Q: Which surface of the target, a DUF488 family protein from Pseudomonadota, does this minibinder cover?

A: It covers a loop bearing exposed leucine and tyrosine side chains, along with neighbouring helices rich in arginine and lysine. The structures and effects described here come from computational prediction and assessment of the interface, not from measurement.

Q: Here is the target: MTAFRVARIYDYQPQSGETAIFLDRLYPRGVHKELMAQIVWLKALTPSSELRRWYHADPDNRYDAFAARYREELQDAEHQAALAELWRLAKAQPHTVLLTAVKHPERSHISVLLDYLHEG

And here is the starting binder: MSKKEYRKEVKRTIKKVEDELEDVEESLERNGASKESFKILKEFKKIGKVLKSYEGSPFILSVLESFHFILQIFQVLAVN

Predicted structure:
Amino acid sequence: MTAFRVARIYDYQPQSGETAIFLDRLYPRGVHKELMAQIVWLKALTPSSELRRWYHADPDNRYDAFAARYREELQDAEHQAALAELWRLAKAQPHTVLLTAVKHPERSHISVLLDYLHEG
Amino acid sequence: MSKKEYRKEVKRTIKKVEDELEDVEESLERNGASKESFKILKEFKKIGKVLKSYEGSPFILSVLESFHFILQIFQVLAVN
Repeated sequence: MTAFRVARIYDYQPQSGETAIFLDRLYPRGVHKELMAQIVWLKALTPSSELRRWYHADPDNRYDAFAARYREELQDAEHQAALAELWRLAKAQPHTVLLTAVKHPERSHISVLLDYLHEG
Repeated sequence: MSKKEYRKEVKRTIKKVEDELEDVEESLERNGASKESFKILKEFKKIGKVLKSYEGSPFILSVLESFHFILQIFQVLAVN
């Protein structure tokens, strides 16, 4: 079973034997292109721009609905292709880290994705 | 791909381009991009509108996909 660890991109240092996959739609604030070149930016796996903007407009009241809608998006053809790519990358190296700029990954699209991955 | 499936994919890709333009703008704002970068983004928005007007044309899907890719490259260059 592949174990996925989670880190904020701001706390991340590249490690041998580990694939780093960045899972936000927006370019992370203040992160230089040399670091970005060492990670895989898998935007196609992220929540749609529409869903992200809708959630961001009222996050205190919208998380449960956001999580449900993102789970639905994960079922579509584009996200399924991105999931297949994620698994391919994860199997190529002993370790995989999922990176985000979000301050609280435990209550975010990352936690929704992790739950989805553990179910499959 | 059927004509109906092609039209659906064109509409979906137009939305992806529109979403990408908004995402790029937000990224430039967050990263303090130059005024020149925002001028270039403004021109890309105009191109996006022109491409949308060709929604019914043959080969428009590959043009839209190429434009989408260019926007992703531009974002990386503009914030560095």

How do they meet?

A: The binder's first helix presents Glu20, Glu22, Asp23 and Glu26 to the target's Arg25, Lys43, Arg52 and Arg53, while its Arg12 and Lys16 pair with target Glu78. Its third helix and tail lie against target Tyr27.

Q: What does the binder make of D19G+Q75H, in its first and third helices?

A: The pair is expected to enhance affinity. Asp19 rests against target Ser49, whereas glycine only grazes Ser49 and Arg53. Gln75 lies on target Tyr27 and hydrogen-bonds to its backbone; histidine instead sits against target Trp41 and hydrogen-bonds to Lys43. Binder Val76 also moves from Tyr27 to Trp41, and Asn80 loses its bond to the target's Lys33 backbone. A polar ring may suit this tryptophan and lysine pairing, though neither substitution can be credited alone. This candidate becomes the running best.

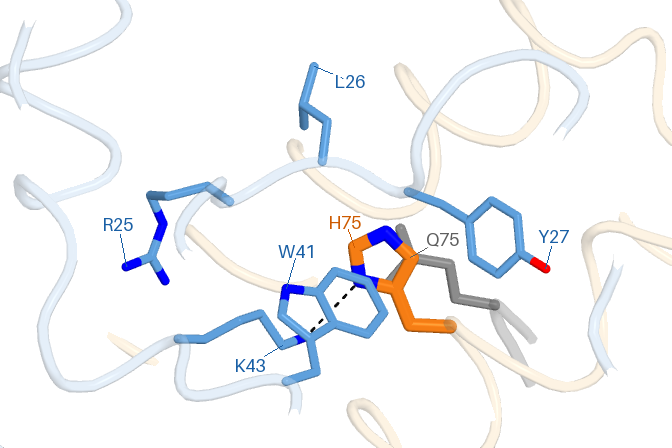
Q75H is shown near target Tyr27, Trp41 and Lys43, with the old side chain gray, the new one orange and target residues blue. Throughout, dashed lines are the polar contacts of just the one model drawn; the text counts only contacts that most of the models share.

Q: How does F69T+H75E, in the third helix, compare?

A: Predicted affinity is about the same. Position 69 has no lasting target contact with either side chain. Glu75 keeps touching target Trp41, forms a salt bridge with Lys43, and reaches Tyr27 and its backbone. Binder Gln72 and Val76 gain packing, but Glu20 loses its own bridge to Lys43, and Arg30 its backbone bond to target Arg29. Gains and losses may cancel, and the running best stays.

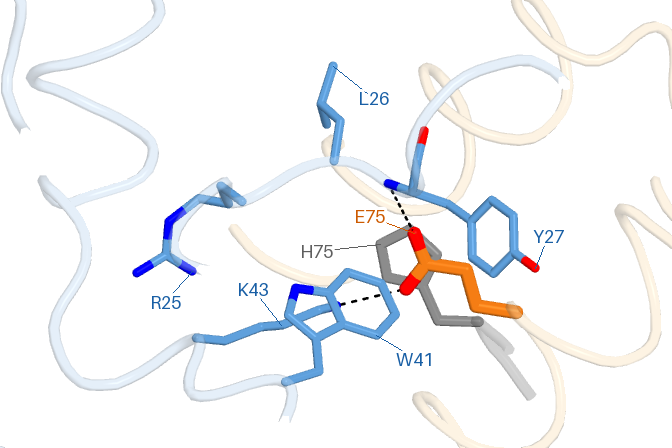
H75E is shown with target Tyr27, Trp41 and Lys43.

Q: What about K15R+S27P+Q72R?

A: This is expected to be a much weaker binder. The complex cannot be modelled reliably, so only the old contacts offer clues. Binder Lys15 and Gln72 are peripheral, but Ser27 sits against target Tyr27 and hydrogen-bonds to its backbone. Proline lacks that hydroxyl and could distort the first helix, while Arg72 might repel target Lys43.

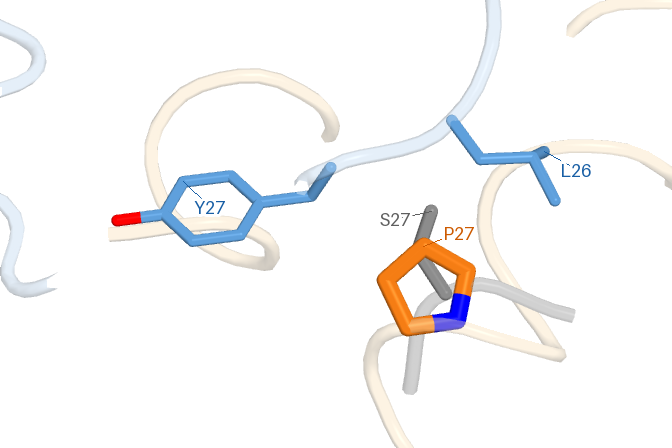
S27P is overlaid on the earlier pose, beside target Leu26 and Tyr27.

Q: And K16R+E20A+Q72A?

A: Predicted affinity is far lower, and the binder's placement is uncertain. In the running best, Glu20 forms salt bridges with target Arg25 and Lys43, which alanine cannot do. Arginine retains the charge that Lys16 offers target Glu78, but changes its shape. Losing the acid is a plausible cause, though the other substitutions may contribute.

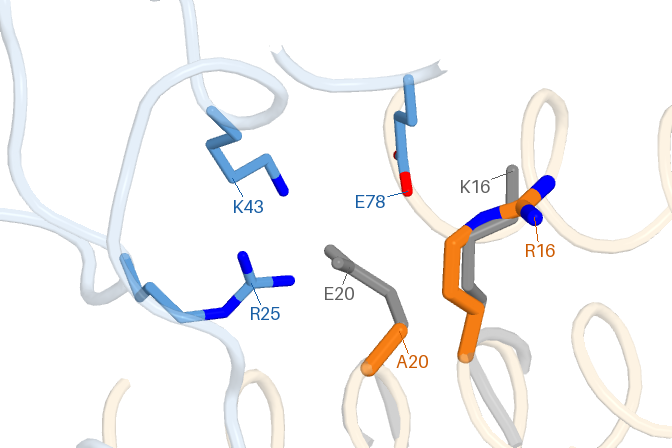
E20A and K16R are laid onto the earlier pose, with target Arg25, Lys43 and Glu78.

Q: How does E26Y+H75M fare?

A: It is expected to reduce affinity sharply. Tyr26 still lies against target Leu26, but Glu26's salt bridges with Arg52 and Arg53 are gone. Met75 nestles against target Tyr27 and Trp41 without histidine's hydrogen bond to Lys43. Binder Val76 leaves Trp41, while Asn80 regains its bond to the Lys33 backbone. Nonpolar contact seems a poor replacement for polar pairing on this basic surface.

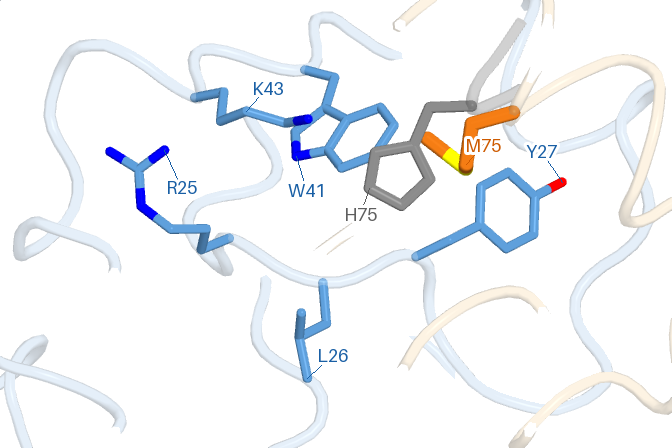
H75M appears among target Tyr27, Trp41 and Lys43.

Q: What happens with E20Y+R30Q, in the first helix?

A: The combination is predicted to be very harmful, and no dependable binding arrangement emerges. Tyrosine removes the charge that Glu20 directs at target Arg25 and Lys43. Binder Arg30 leans on target Leu26 and bonds through its backbone to Arg29, but also sits near the like-charged Arg52. Glutamine might ease that repulsion, yet any relief is apparently outweighed.

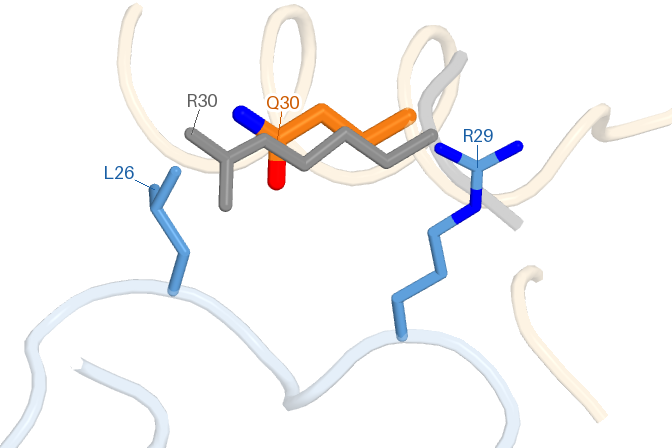
R30Q is drawn with target Leu26 and Arg29.

Q: What does E26Q+N31I+N80H do?

A: It gives a much lower predicted affinity. Gln26 stays against target Leu26 but loses the salt bridges to Arg52 and Arg53. Ile31 trades asparagine's hydrogen bond to the target's Gly30 backbone for packing against Tyr27 and Lys33. His80, in the tail, gives up a hydrogen bond to Tyr27 and merely skims the surface. New contacts form elsewhere without compensating. Since glutamine is close to glutamate in size, the missing charge is a reasonable suspect.

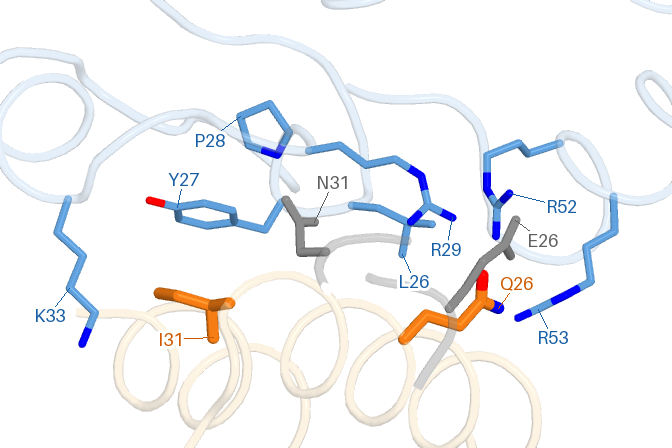
E26Q and N31I are shown with target Leu26, Tyr27, Lys33, Arg52 and Arg53.

Q: How about D23N+E26K?

A: A far weaker binder is expected, with no trustworthy model of the complex. Asp23 ordinarily pairs with target Arg25, Arg52 and Arg53, hydrogen-bonds to Ser49 and touches Leu26. Asparagine neutralizes it, while Lys26 puts a positive charge where glutamate faces those same Arg52 and Arg53 side chains. Attraction probably gives way to repulsion.

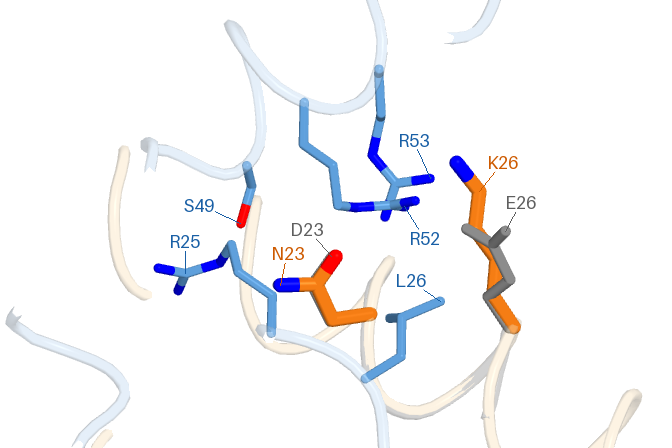
D23N and E26K are superimposed on the earlier pose, near target Arg25, Ser49, Arg52 and Arg53.

Q: And if D23N comes with a different partner, as E20S+D23N?

A: This too is expected to reduce affinity greatly. The binding geometry is unresolved, but both binder acids being replaced normally pair with target Arg25. Serine and asparagine can form hydrogen bonds yet carry no charge, which suggests that polarity alone is not enough here.

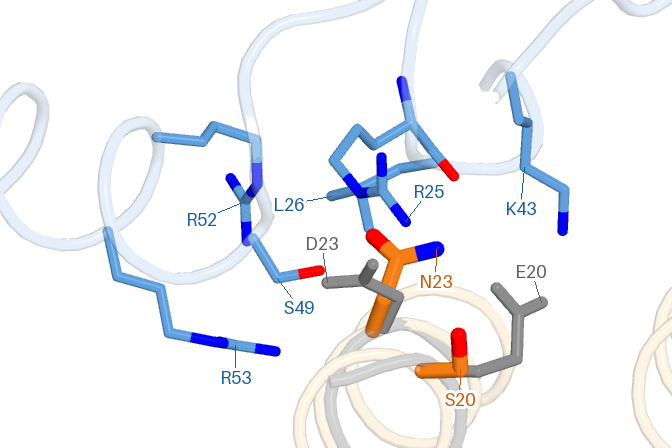
D23N and E20S are placed on the earlier pose, with target Arg25, Lys43, Arg52 and Arg53.

Q: What is the effect of N31D+Q72N?

A: Predicted affinity is lower. Asp31 gains a salt bridge with target Arg29 in place of the hydrogen bond to the Gly30 backbone, and Asn72 hydrogen-bonds to target Lys43. However, binder Ser27 loses its bond to the Tyr27 backbone, and Arg30 takes one up while leaving target Leu26. The altered fit along this loop may cost more than the new pairings provide.

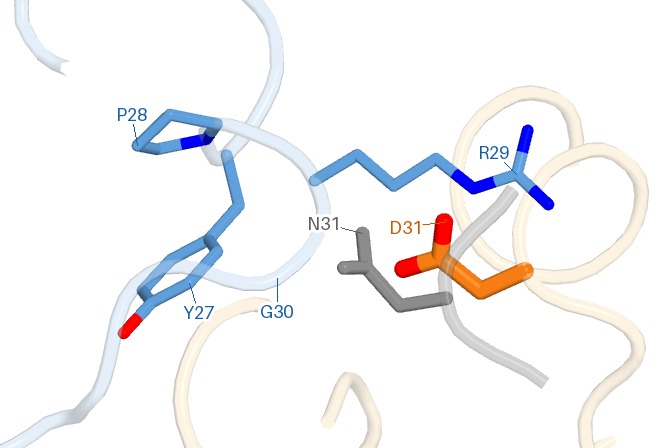
N31D is shown beside target Tyr27, Pro28, Arg29 and Gly30.

Q: What about K15M+D23R+E26Y?

A: These are predicted to be strongly harmful together, leaving the binder's position in doubt. Lys15 only brushes target Glu50, so methionine probably matters least. Arg23 would face the target's arginines with their own charge, and Tyr26 cannot replace glutamate's salt bridges to Arg52 and Arg53.

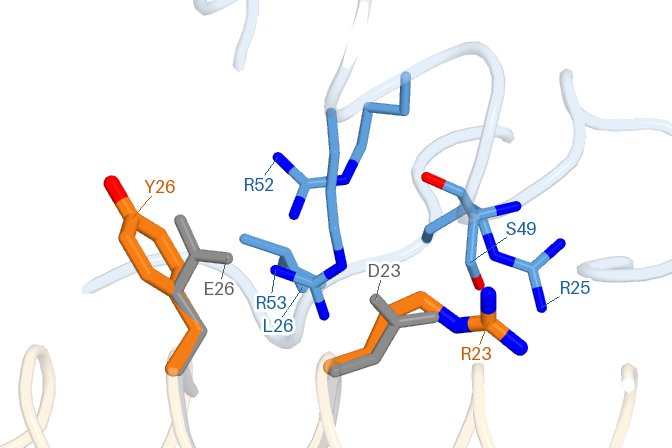
D23R and E26Y are overlaid on the earlier pose, near target Arg25, Leu26, Arg52 and Arg53.

Q: How does E65L+Q72E, in the third helix, turn out?

A: It is expected to be a stronger binder. The contacts do not explain why: position 65 makes no persistent target contact, and Glu72, like glutamine, only grazes target Lys43. An acid near that lysine could add longer-range attraction, or leucine could steady the helix. Both substitutions are carried into the new running best.

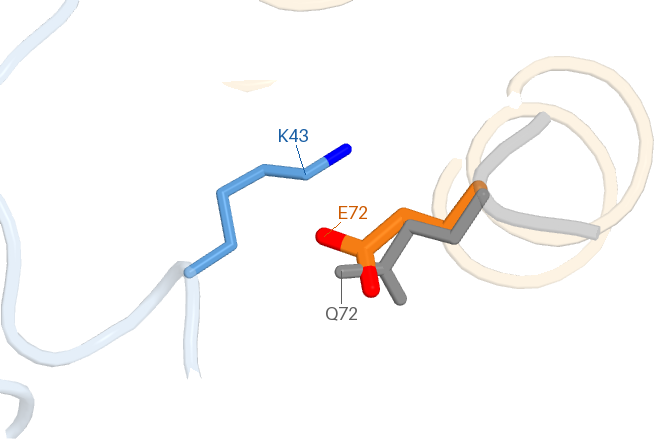
Q72E is drawn next to target Lys43.

Q: What follows from K16R+E26F?

A: Predicted affinity falls steeply, and the modelled placement is unreliable. Binder Lys16 rests against target Glu78 and forms a salt bridge, which arginine could in principle keep. Phenylalanine might still cover target Leu26, but offers Arg52 and Arg53 no negative charge. That seems the likelier problem, although K16R is not cleared.

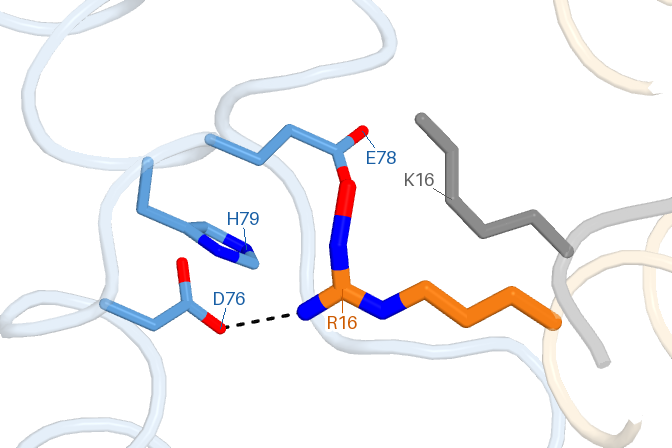
K16R appears with target Asp76, Glu78 and His79.

Q: And E22D+D23E+E26Q?

A: The set is expected to reduce affinity severely, with no convincing arrangement of the complex. Binder Glu22 lies against target Arg53 and pairs with it; aspartate shortens that reach. Glu23 lengthens the acid among the target's arginines, and Gln26 removes a charge. Side-chain length may matter, but the neutralized position 26 could account for the result by itself.

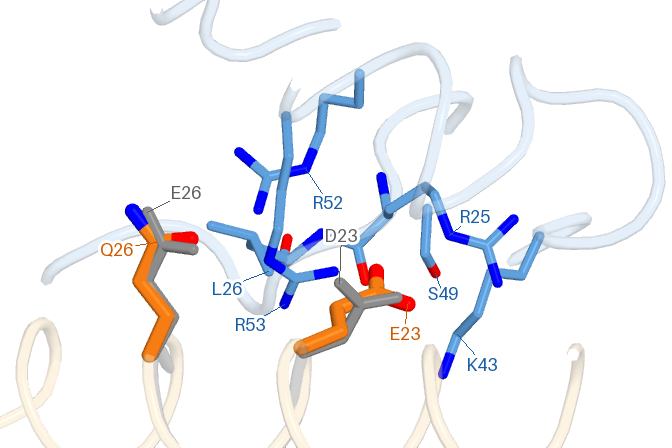
D23E and E26Q are laid onto the earlier pose, with target Arg25, Ser49, Arg52 and Arg53.

Q: How does E26A+H75Y compare?

A: It is expected to be a much weaker binder, and its new contacts cannot be read with confidence. Alanine removes Glu26's salt bridges and much of the side chain that meets target Leu26. Tyrosine is larger than His75 and may not reproduce its fit between target Trp41 and Lys43.

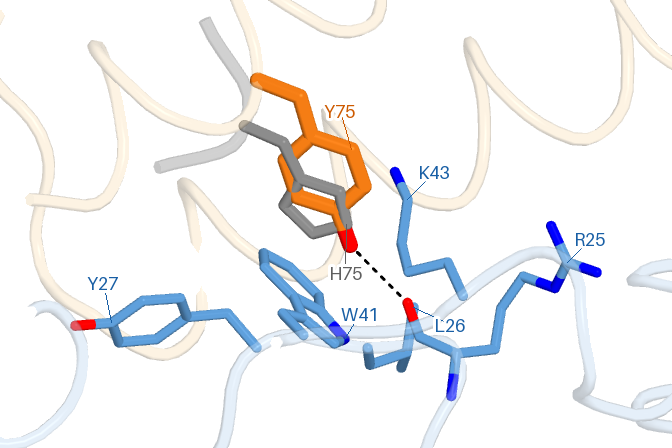
H75Y is shown near target Tyr27, Trp41 and Lys43.

Q: What about R30A+N31Y+E72K?

A: Predicted affinity is far lower, with the docking left uncertain. Ala30 would lose most of arginine's contact with target Leu26, and Tyr31 puts a bulky ring where asparagine bonds to the target's Gly30 backbone. Lys72 brings positive charge near target Lys43. Any of these could contribute, even with Glu26 and the other first-helix acids intact.

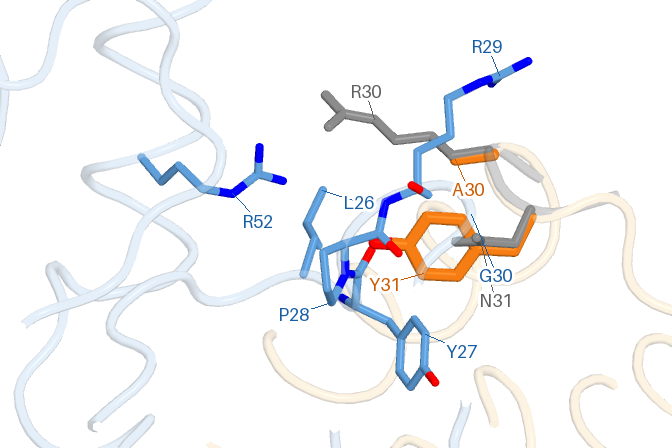
N31Y and R30A are superimposed on the earlier pose, beside target Leu26, Arg29, Gly30 and Arg52.

Q: What does K16N+D23Y+S27W do?

A: It is predicted to be highly harmful, and the binder has no well-defined seat on the target. Asn16 cannot form a salt bridge with target Glu78, and Tyr23 removes the acid from the arginine cluster. Tryptophan may also crowd the spot where the small Ser27 meets target Tyr27.

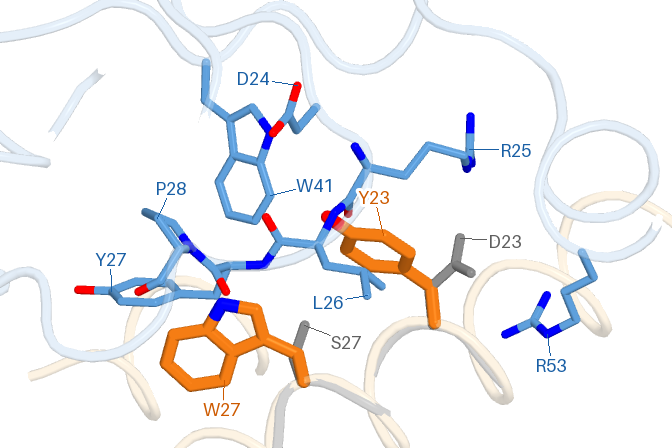
D23Y and S27W are placed on the earlier pose, among target Arg25, Leu26, Tyr27 and Arg53.

Q: And L28I+Y54L+S62P, spread across the three helices?

A: Together they are expected to enhance affinity. None of these positions contacts the target consistently, before or after, so direct contacts give no explanation. They may adjust the binder's own packing or helix geometry. This candidate becomes the running best.

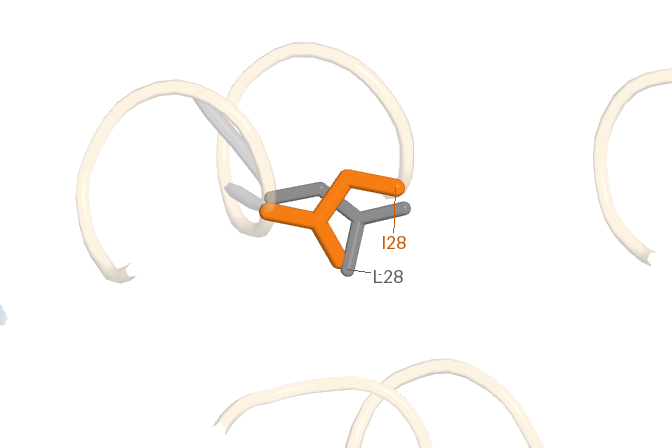
L28I is shown, with no target residue close enough to be drawn.

Q: Which design is best overall?

A: That same candidate, which carries D19G+L28I+Y54L+S62P+E65L+Q72E+Q75H. Its predicted affinity is far higher than the starting binder's, and its interface is modelled with confidence.

Its sequence is: MSKKEYRKEVKRTIKKVEGELEDVEESIERNGASKESFKILKEFKKIGKVLKSLEGSPFILPVLLSFHFILEIFHVLAVN

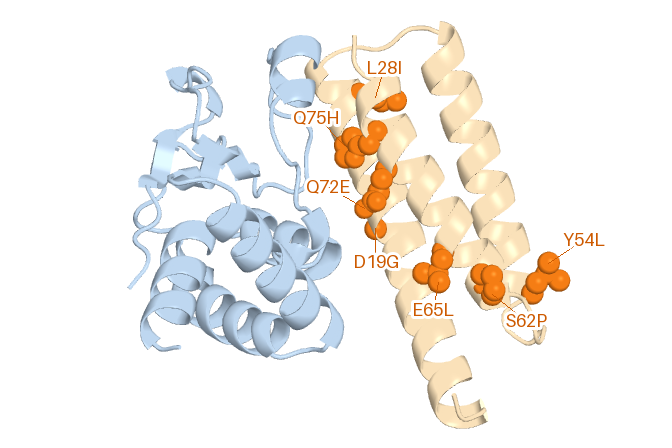
The whole final complex has the target in pale blue, the binder in pale orange and side chains that differ from the start as orange spheres.

Q: What does this target want from a binder?

A: The predictions favor an acidic first helix: Glu20 facing target Arg25 and Lys43, Glu22 facing Arg53, Asp23 between Arg25 and Arg53, and Glu26 facing Arg52. Binder Lys16 supplies the positive partner for target Glu78.

Along the target's loop, they favor a small Ser27 and a polar Asn31 for backbone hydrogen bonds, with Arg30 against Leu26 and Val79 against Tyr27. Binder His75 and Val76 cover target Trp41, and position 75 appears to suit a side chain that also bonds to Lys43, whether histidine or glutamate.

They argue against neutralizing or reversing the acids at binder positions 20, 23 and 26, placing proline or a bulky ring at 27, or adding positive charge at 72. Because the substitutions come in groups, these individual preferences remain inferences. With the charged face preserved, changes away from the interface can also raise predicted affinity.